# An antibody Fv interface with a MerR family transcriptional regulator

## The covered surface

The binder covered a largely helical surface of a MerR family transcriptional regulator from Bacteroidota. Acidic side chains and histidines lined one part of this surface, and a long helix bearing arginines and polar residues ran alongside. Every structure and binding outcome described here was computationally predicted, not measured.

Target sequence: MSENQLITIEQICTNYGVPNSFIDSLREYELIEIITTSNVQCVHHDEVVHIEKMMRMYYDLNINMEGLDVVRRLLHQVETLQNEVNKLNNRLKNFEAI

Starting Fv: VH: QVQLQESGGGLVNLGGSMTLSCVASGFRIDLFQMSWVRQTPEKTLELVAAISDGFDEAYYPDTLKGRVTISRDNAKKTLYLQMSSLNFEDTALYYCARARLYYDILAYWGQGTTVTVSS VL: DIELTQSPPSLPVSLGDQVSISCRSSQSLLDSDGVNYLHWYLQKPGQSPKLVIYKASYRASGVPDRFSGSGSGTDFTLKISRVAAEDLGLYFCSQSFDSLPTFGSGTKLEIK

Backbone model:
């Protein structure tokens, strides 16, 4: 059940066909978190989905790194607000049951 | 490497005010959600305040609203907690914490600074 | 606020034992993205909390494979298959489902 999964930067570049310079740019803008293990640079495997989204925005939509930073933060804000709405709806259901 | 160092704790009088600081290194402080979490003498953990990544929306427990304020200074790489109207229940070890980029997981913690409220 | 009920509060063990710690949430922590926003921390004596398990079942970097997490929705379990001396301390569950994270009351894992 529990997973201890890291994927190397080399594996990401190979699997997705992106240059190391793209990953270096993501790191420079703090859009990924790099973990160094045994002198090998990795990311958490479960964060690969976020790298995939950034690749599509960068290469397919021509959004530059500064734009990716804004998009990541706006999407996080949307998720937070959606969770706040769900929390408030749960409170209303409990109140109405009284 | 991510490092967080709290300071500004100590002895404070009942009803007083104080400001805690957390100096951060190894990351851009404005790009991450950051939090103050305190540990009571009974060892329970309690969120005191959180500040959002880059838009500075602040979140507080209802029991603390109105007397705590979280803020940060990106130039000094420092997170602040201002507390007023201190009572005995505020006696705790105060941690500064930073979330990972995703899922709001508080993965990086400082060593803490102790606040003791006395009469 | 989302309440996390953690049990047991104290868990005396012998080294090599298998143990389980329970965390129950007052509401589901499973979001529409299929992720359970429930995490486990270990605080060793004199240290700050350290992440052990995140998203219910993922081991944090450097955490041995004797640690495992399971559960979904409202009921979660942390399991240690062979307790070592370095595993002793205070365990907390925590949720990041909403804007106001909360913590379980803690489970002290100690030598009996």
């Amino acid at each position: 059940m529990s997973e201890n999964q890291l994927i190397t930067i080399e594996q990401i570049c190979t699997n997705y066909g992106v240059p190391n310079s793209f990953i270096d740019s993501l790191r420079e803008y703090e859009l990924i978190e790099i973990i160094t293990t045994s002198n090998v640079q990795c990311v958490h495997h479960d964060e690969v989905v976020h790298i995939e989204k950034m690749m599509r925005m960068y290469y397919d939509l021509n959004i530059n790194m500064e734009g990716l930073d804004v998009v990541r933060r706006l999407l996080h804000q949307v998720e937070t607000l959606q969770n706040e709405v769900n929390k408030l709806n749960n409170r209303l259901k409990n109140f109405e049951a009284i | 490497q991510v490092q967080l160092q709290e300071s500004g704790g100590g002895l404070v009088n009942l009803g007083g005010s104080m400001t805690l600081s957390c100096v951060a290194s190894g990351f851009r402080i404005d790009l991450f959600q950051m939090s103050w979490v305190r540990q009571t003498p009974e060892k329970t953990l309690e969120l005191v305040a959180a500040i959002s990544d880059g838009f500075d929306e602040a979140y507080y427990p209802d029991t603390l609203k109105g007397r705590v304020t979280i803020s940060r200074d990106n130039a000094k790489k420092t997170l602040y907690l201002q507390m007023s109207s201190l009572n005995f229940e505020d006696t705790a070890l105060y941690y500064c914490a930073r979330a990972r980029l995703y899922y709001d997981i508080l993965a990086y913690w400082g060593q803490g600074t102790t606040v003791t409220v006395s009469s | 606020d989302i309440e996390l009920t953690q049990s047991p509060p104290s868990l005396p063990v012998s080294l090599g034992d298998q143990v389980s710690i329970s965390c129950r949430s007052s509401q589901s922590l499973l979001d529409s993205d299929g992720v359970n926003y429930l995490h486990w921390y270990l605080q060793k004596p004199g240290q700050s909390p350290k992440l052990v398990i995140y998203k219910a079942s993922y081991r944090a970097s450097g955490v041995p494979d004797r640690f495992s997490g399971s559960g979904s929705g409202t009921d979660f379990t942390l399991k240690i298959s062979r307790v070592a001396a370095e595993d002793l301390g205070l365990y907390f569950c925590s949720q990041s489902f909403d804007s106001l994270p909360t913590f379980g009351s803690g489970t002290k894992l100690e030598i009996k």

HC and LC denote the binder's heavy and light chains, each numbered sequentially rather than by an antibody scheme. In the starting model, CDR-H3 lay at the centre of the site, reaching target Glu33, Glu47, His50, Arg72 and His76. CDR-H1 and CDR-H2 met target Glu30 and the stretch from Arg72 to Gln77, while the LC reached target His44, Asp46 and the helix from Glu79 to Lys87. Each mutant was built on and compared with the running best, initially this starting design.

## Loops along the long helix

The first mutant combined HC G54W with LC S57N, and the running best was predicted to remain by far the better binder. HC Gly54 had only grazed target Arg73, as LC Ser57 had target Met1. The mutant could not be placed reliably on the target, so neither swap could be singled out, and both were dropped.

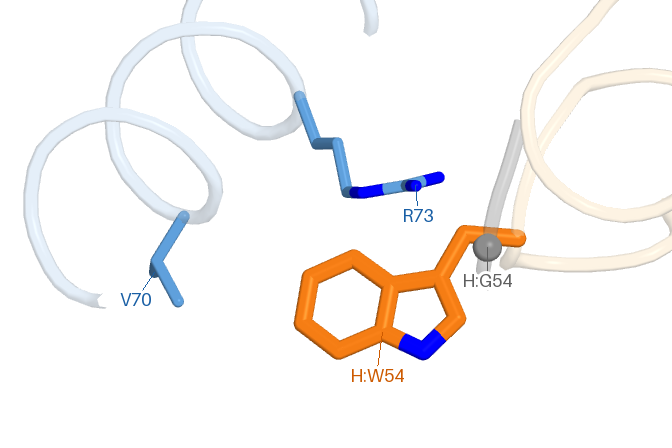
HC G54W is shown beside target Val70 and Arg73, with the old side chain gray, the new one orange and target residues blue. The close-ups each come from a single predicted structure, whose polar contacts are dashed; the description keeps to bonds found in a majority of the models.

The LC S32N mutant probably bound about equally well, according to the model, and was not kept. Neither serine nor asparagine held a steady contact with the target. Elsewhere, HC Tyr59 gained packing on target Thr80 while CDR-L3 lost contacts with target Glu84 and Lys87, shifts that may have offset each other.

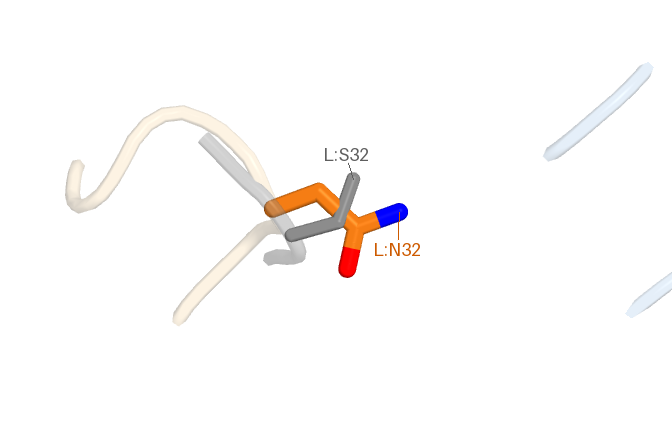
LC S32N is shown with no target residue near enough to draw.

For predicted binding, HC D104H was highly detrimental, and it was rejected. The aspartate had hydrogen bonded to target His76 and packed against it, whereas the mutant had no dependable pose. A small carboxylate is a natural partner for a histidine, and a second imidazole was apparently a poor substitute.

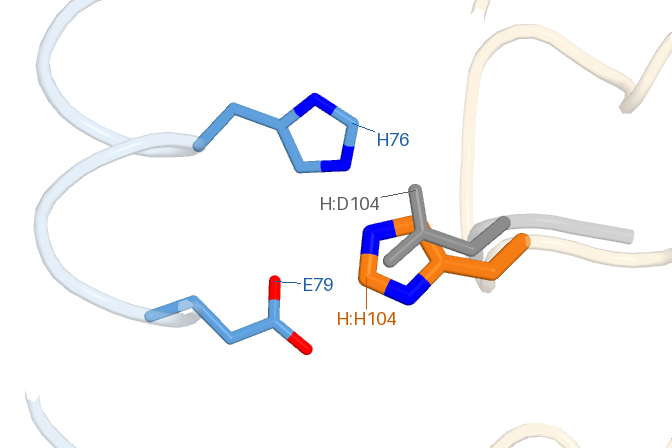
HC D104H is shown with target His76 and Glu79.

Adding HC D104F was expected to make binding much weaker, and the aspartate stayed. Again no trustworthy pose emerged. A phenyl ring is bulkier and cannot reproduce the hydrogen bond to target His76, which suggested that this position needed a compact acceptor.

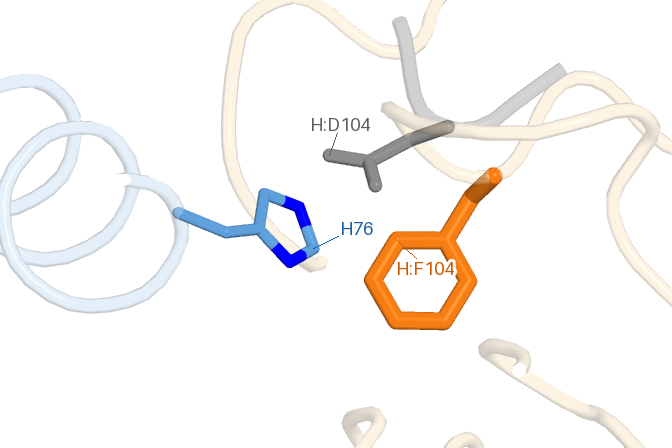
HC D104F is shown laid onto the earlier design's pose, beside target His76.

Given LC F97T, the model expected improved binding, and this mutant became the running best. Both residues bonded to target Asn83 through the backbone, so the local contact did not explain the gain. Elsewhere, salt bridges formed from HC Asp30 to target Arg73 and from HC Arg100 to target Asp46, and LC Asp33 no longer sat near the like charge of target Glu79. These changes may have outweighed lost contacts with target Arg73 and His44.

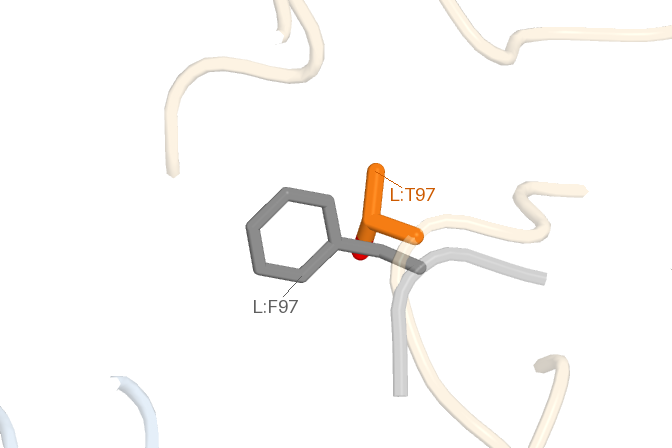
LC F97T is shown without target residues, none being close enough to draw.

## The His44 to His50 patch and the surrounding loops

With LC A60Y in place, the running best was predicted to be outperformed, and the swap was carried forward. Alanine had made no lasting contact, whereas tyrosine packed against target His44. LC Tyr54 also gained packing and a hydrogen bond there, and the LC Ser57 backbone bonded to target Ser2. The larger ring plausibly filled unused space beside the histidine.

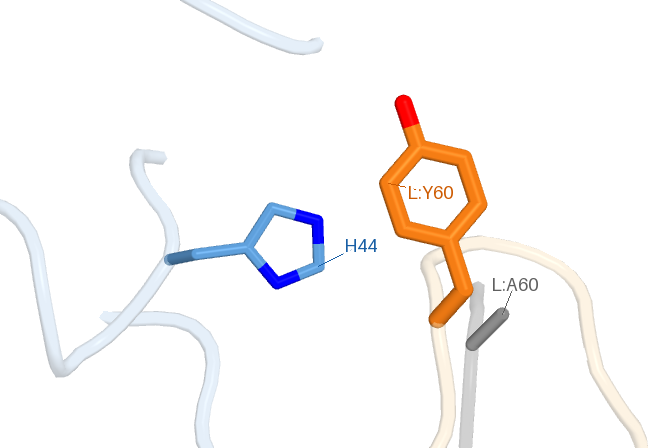
LC A60Y is shown with target His44.

The HC Y103E mutant probably bound far worse, by the prediction, and was discarded. Tyrosine had packed on target Asp46 and His50, hydrogen bonding to the backbone of the former and also to the latter. Glutamate kept none of this and placed a negative charge near Asp46, likely adding repulsion to the loss of packing.

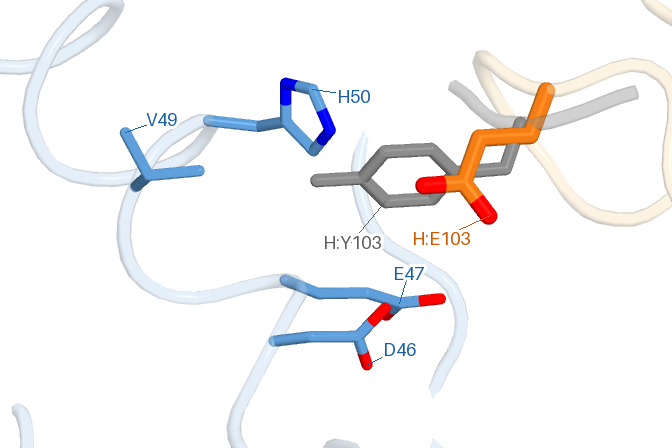
HC Y103E is shown with target Asp46, Glu47, Val49 and His50.

Together, HC F27L and HC Y102F were strongly detrimental to modelled binding, and the pair was not kept. HC Phe27 had only brushed target Glu30. HC Tyr102 had packed on target Leu31, His50 and Arg72 and bonded to the backbone of that leucine. With no credible pose for the mutant, the loss could not be assigned to either swap.

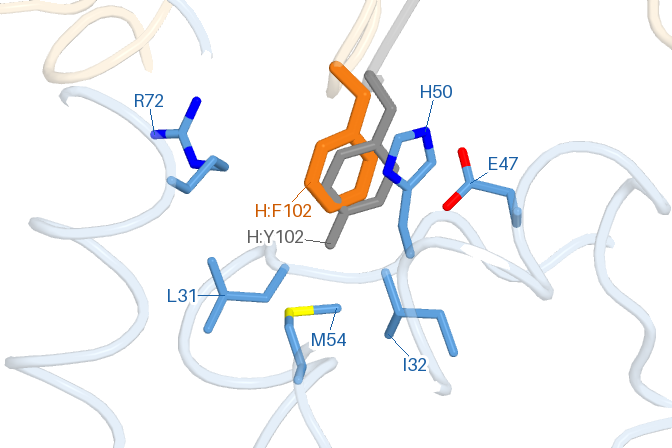
HC Y102F is shown with target Leu31, Ile32, Glu47, His50, Met54 and Arg72.

Adding HC G54W alone was predicted to weaken binding, so glycine was retained. Tryptophan packed on target Arg73 and Leu74, where glycine had made little contact. However, HC Phe32 lost its packing on target Glu30, and LC backbone bonds to target Ser2 disappeared. Accommodating the indole may have shifted the Fv at a cost greater than the local gain.

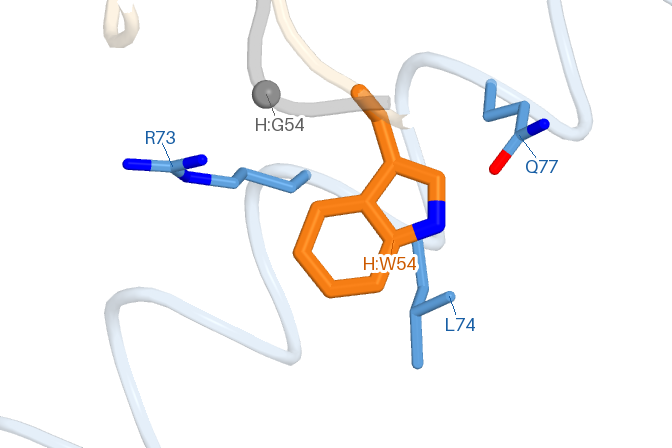
HC G54W is shown with target Arg73, Leu74 and Gln77.

Given LC L100F, the model expected essentially unaltered binding, and the running best stood. Leucine and phenylalanine both merely skimmed target Lys87, so the ring appeared to find no new surface to cover.

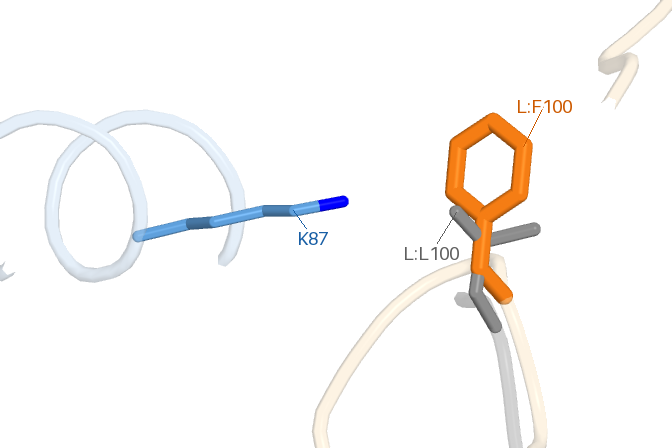
LC L100F is shown with target Lys87.

## CDR-H3 and CDR-L3

When HC Y102F was paired with LC L100Y, the mutant was predicted to outperform the running best, and both swaps were carried forward. HC Phe102 gave up the contacts with target Leu31 but kept His50 and Arg72 and added Met54, a suitable neighbour for a nonpolar ring. LC Tyr100 packed on target Thr80, where leucine had only skimmed Lys87. LC Ser99 also bonded to target Asn83, while the HC Asp30 salt bridge was lost. Neither swap was isolated, so the credit belonged to the pair. The tolerance of HC Phe102 here did suggest that HC F27L had contributed to the earlier loss.

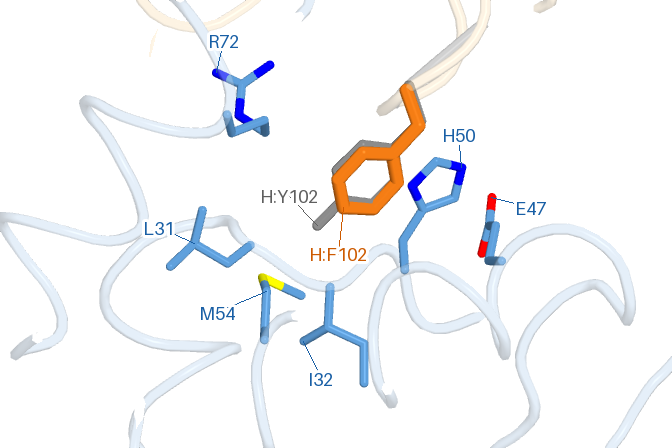
HC Y102F is shown among target Leu31, Ile32, Glu47, His50, Met54 and Arg72.

On this background, the HC Y103E mutant was again computed to bind far worse and was set aside. Tyrosine had still been packing and bonding against target Asp46 and His50, and this time the glutamate mutant gave no reliable pose. The newly adopted swaps evidently did not compensate for losing that ring.

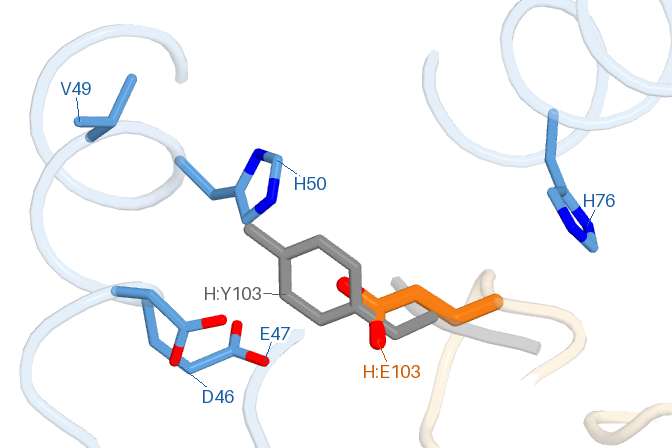
HC Y103E is shown with target Asp46, Glu47, Val49, His50 and His76.

For predicted binding, LC T97Y was about neutral, and threonine stayed. By now it made only marginal contact with target Asn83, and tyrosine restored a backbone hydrogen bond there. Because an aromatic residue was tolerated, the earlier benefit of LC F97T was hard to attribute simply to removing bulk.

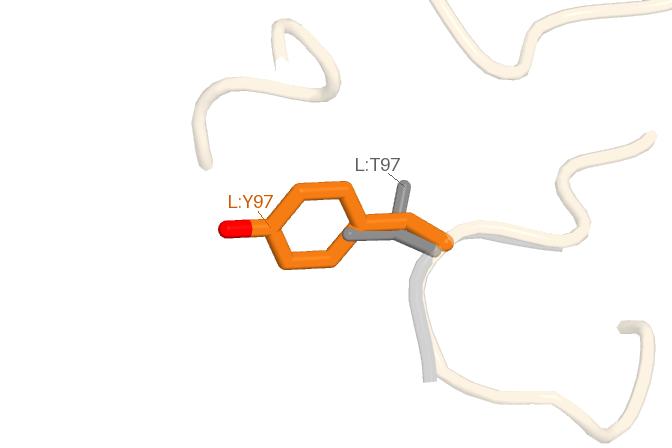
LC T97Y is shown with no target residue within drawing range.

## CDR-H1 and the centre of the site

Adding HC L31K was expected to make little difference to binding, and it was not adopted. Like leucine, lysine packed on target Glu30 and bonded through its backbone to target Arg72. It gained a salt bridge with target Asp69 but exchanged packing on target Arg73 for a close approach of like charges. Attraction and repulsion may have cancelled, as may the return of the HC Asp30 salt bridge and the loss of LC Tyr100 packing.

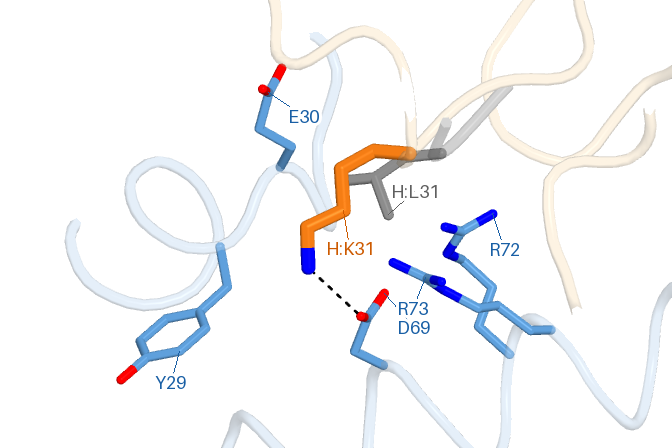
HC L31K is shown with target Tyr29, Glu30, Asp69, Arg72 and Arg73.

Given HC F32Y, the model expected diminished binding, and phenylalanine was kept. Its packing on target Glu30 gave way to a hydrogen bond. HC Arg28 also came near the like charge of target Arg73, and LC Tyr54 lost a bond to target His45, although other contacts formed. The new polar bond perhaps failed to repay the lost packing and the cost of stripping water from the hydroxyl.

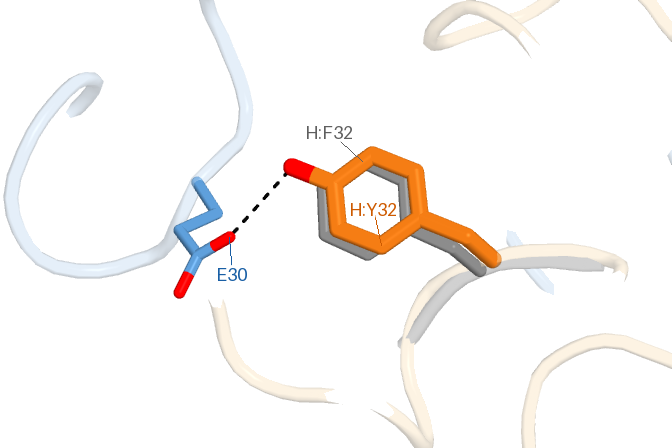
HC F32Y is shown with target Glu30.

When HC D104H was tried on this background, the running best remained much the better binder in the prediction. Histidine kept a hydrogen bond to target His76 and added packing, so that bond alone seemed insufficient. Despite some gains elsewhere, HC Phe102 lost its packing on target Met54 and HC Tyr108 its packing on target Glu33. The small size or charge of aspartate may have helped to seat the whole loop.

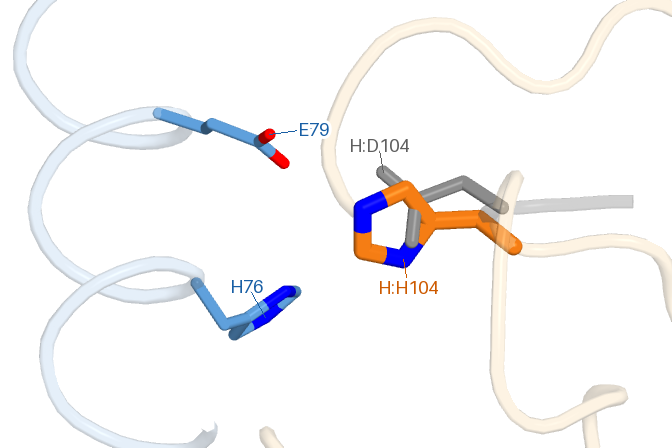
HC D104H is shown beside target His76 and Glu79.

The HC Y103D mutant probably bound far worse, according to the model, and was rejected. The tyrosine's packing and hydrogen bonds with target Asp46 and His50 were replaced by a carboxylate near Asp46. LC Asp31 also approached the like charge of target Glu79. The shorter acid fared like glutamate, pointing to charge and the missing ring as likely causes.

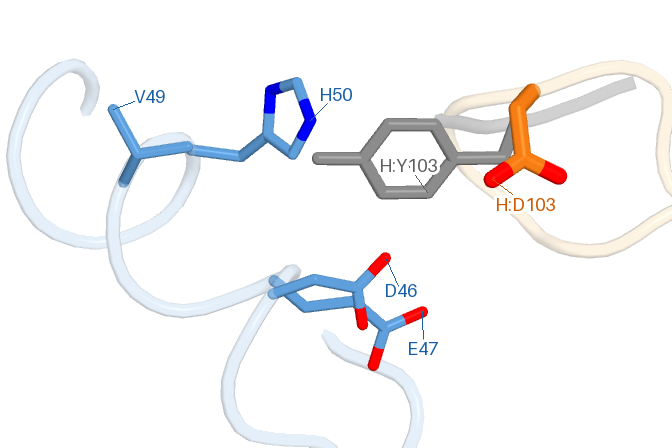
HC Y103D is shown with target Asp46, Glu47, Val49 and His50.

Combining HC D104H with LC T97Y was severely detrimental to predicted binding, and neither was kept. The aspartate had bonded to target His76 and the threonine had scarcely reached target Asn83, but the mutant could not be positioned with confidence. Since each swap had been tested alone on this background, HC D104H was the probable cause.

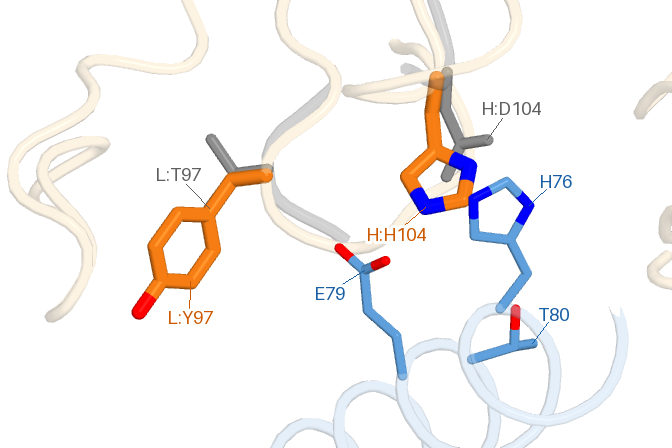
HC D104H and LC T97Y are shown with target His76, Glu79 and Thr80.

## The interface as a whole

The best design overall carried HC Y102F with LC A60Y, F97T and L100Y. It was predicted to bind far better than the starting design, although its modelled interface was only moderately confident.

Final Fv: VH: QVQLQESGGGLVNLGGSMTLSCVASGFRIDLFQMSWVRQTPEKTLELVAAISDGFDEAYYPDTLKGRVTISRDNAKKTLYLQMSSLNFEDTALYYCARARLFYDILAYWGQGTTVTVSS VL: DIELTQSPPSLPVSLGDQVSISCRSSQSLLDSDGVNYLHWYLQKPGQSPKLVIYKASYRYSGVPDRFSGSGSGTDFTLKISRVAAEDLGLYFCSQSTDSYPTFGSGTKLEIK

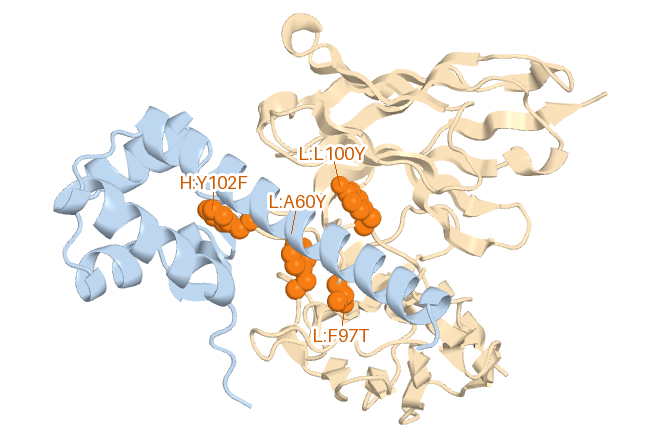
The whole final complex is shown with the target pale blue, the binder pale orange and side chains that differ from the start as orange spheres.

The predictions favored an interface centred on CDR-H3, with tyrosine at HC 103 against target Asp46 and His50, a compact aspartate at HC 104 facing target His76, and an aromatic ring at HC 102 among target His50, Met54 and Arg72. Unvaried residues supplied complementary charges: HC Arg98, HC Arg100 and LC Lys55 met the target acids Glu33, Asp46 and Glu47, while HC Asp53 and LC Asp98 met target Arg72 and Lys87.

Around this centre, the models favored aromatic packing, with LC Tyr60 on target His44, HC Phe32 on target Glu30 and, in company with HC Phe102, LC Tyr100 on target Thr80. LC 97 accepted threonine or tyrosine, and HC 31 leucine or lysine. The predictions disfavored acids at HC 103, histidine or phenylalanine at HC 104, tryptophan at HC 54 and tyrosine at HC 32. They also cautioned against judging a swap by its new contacts alone, since several local gains came with losses elsewhere in the interface.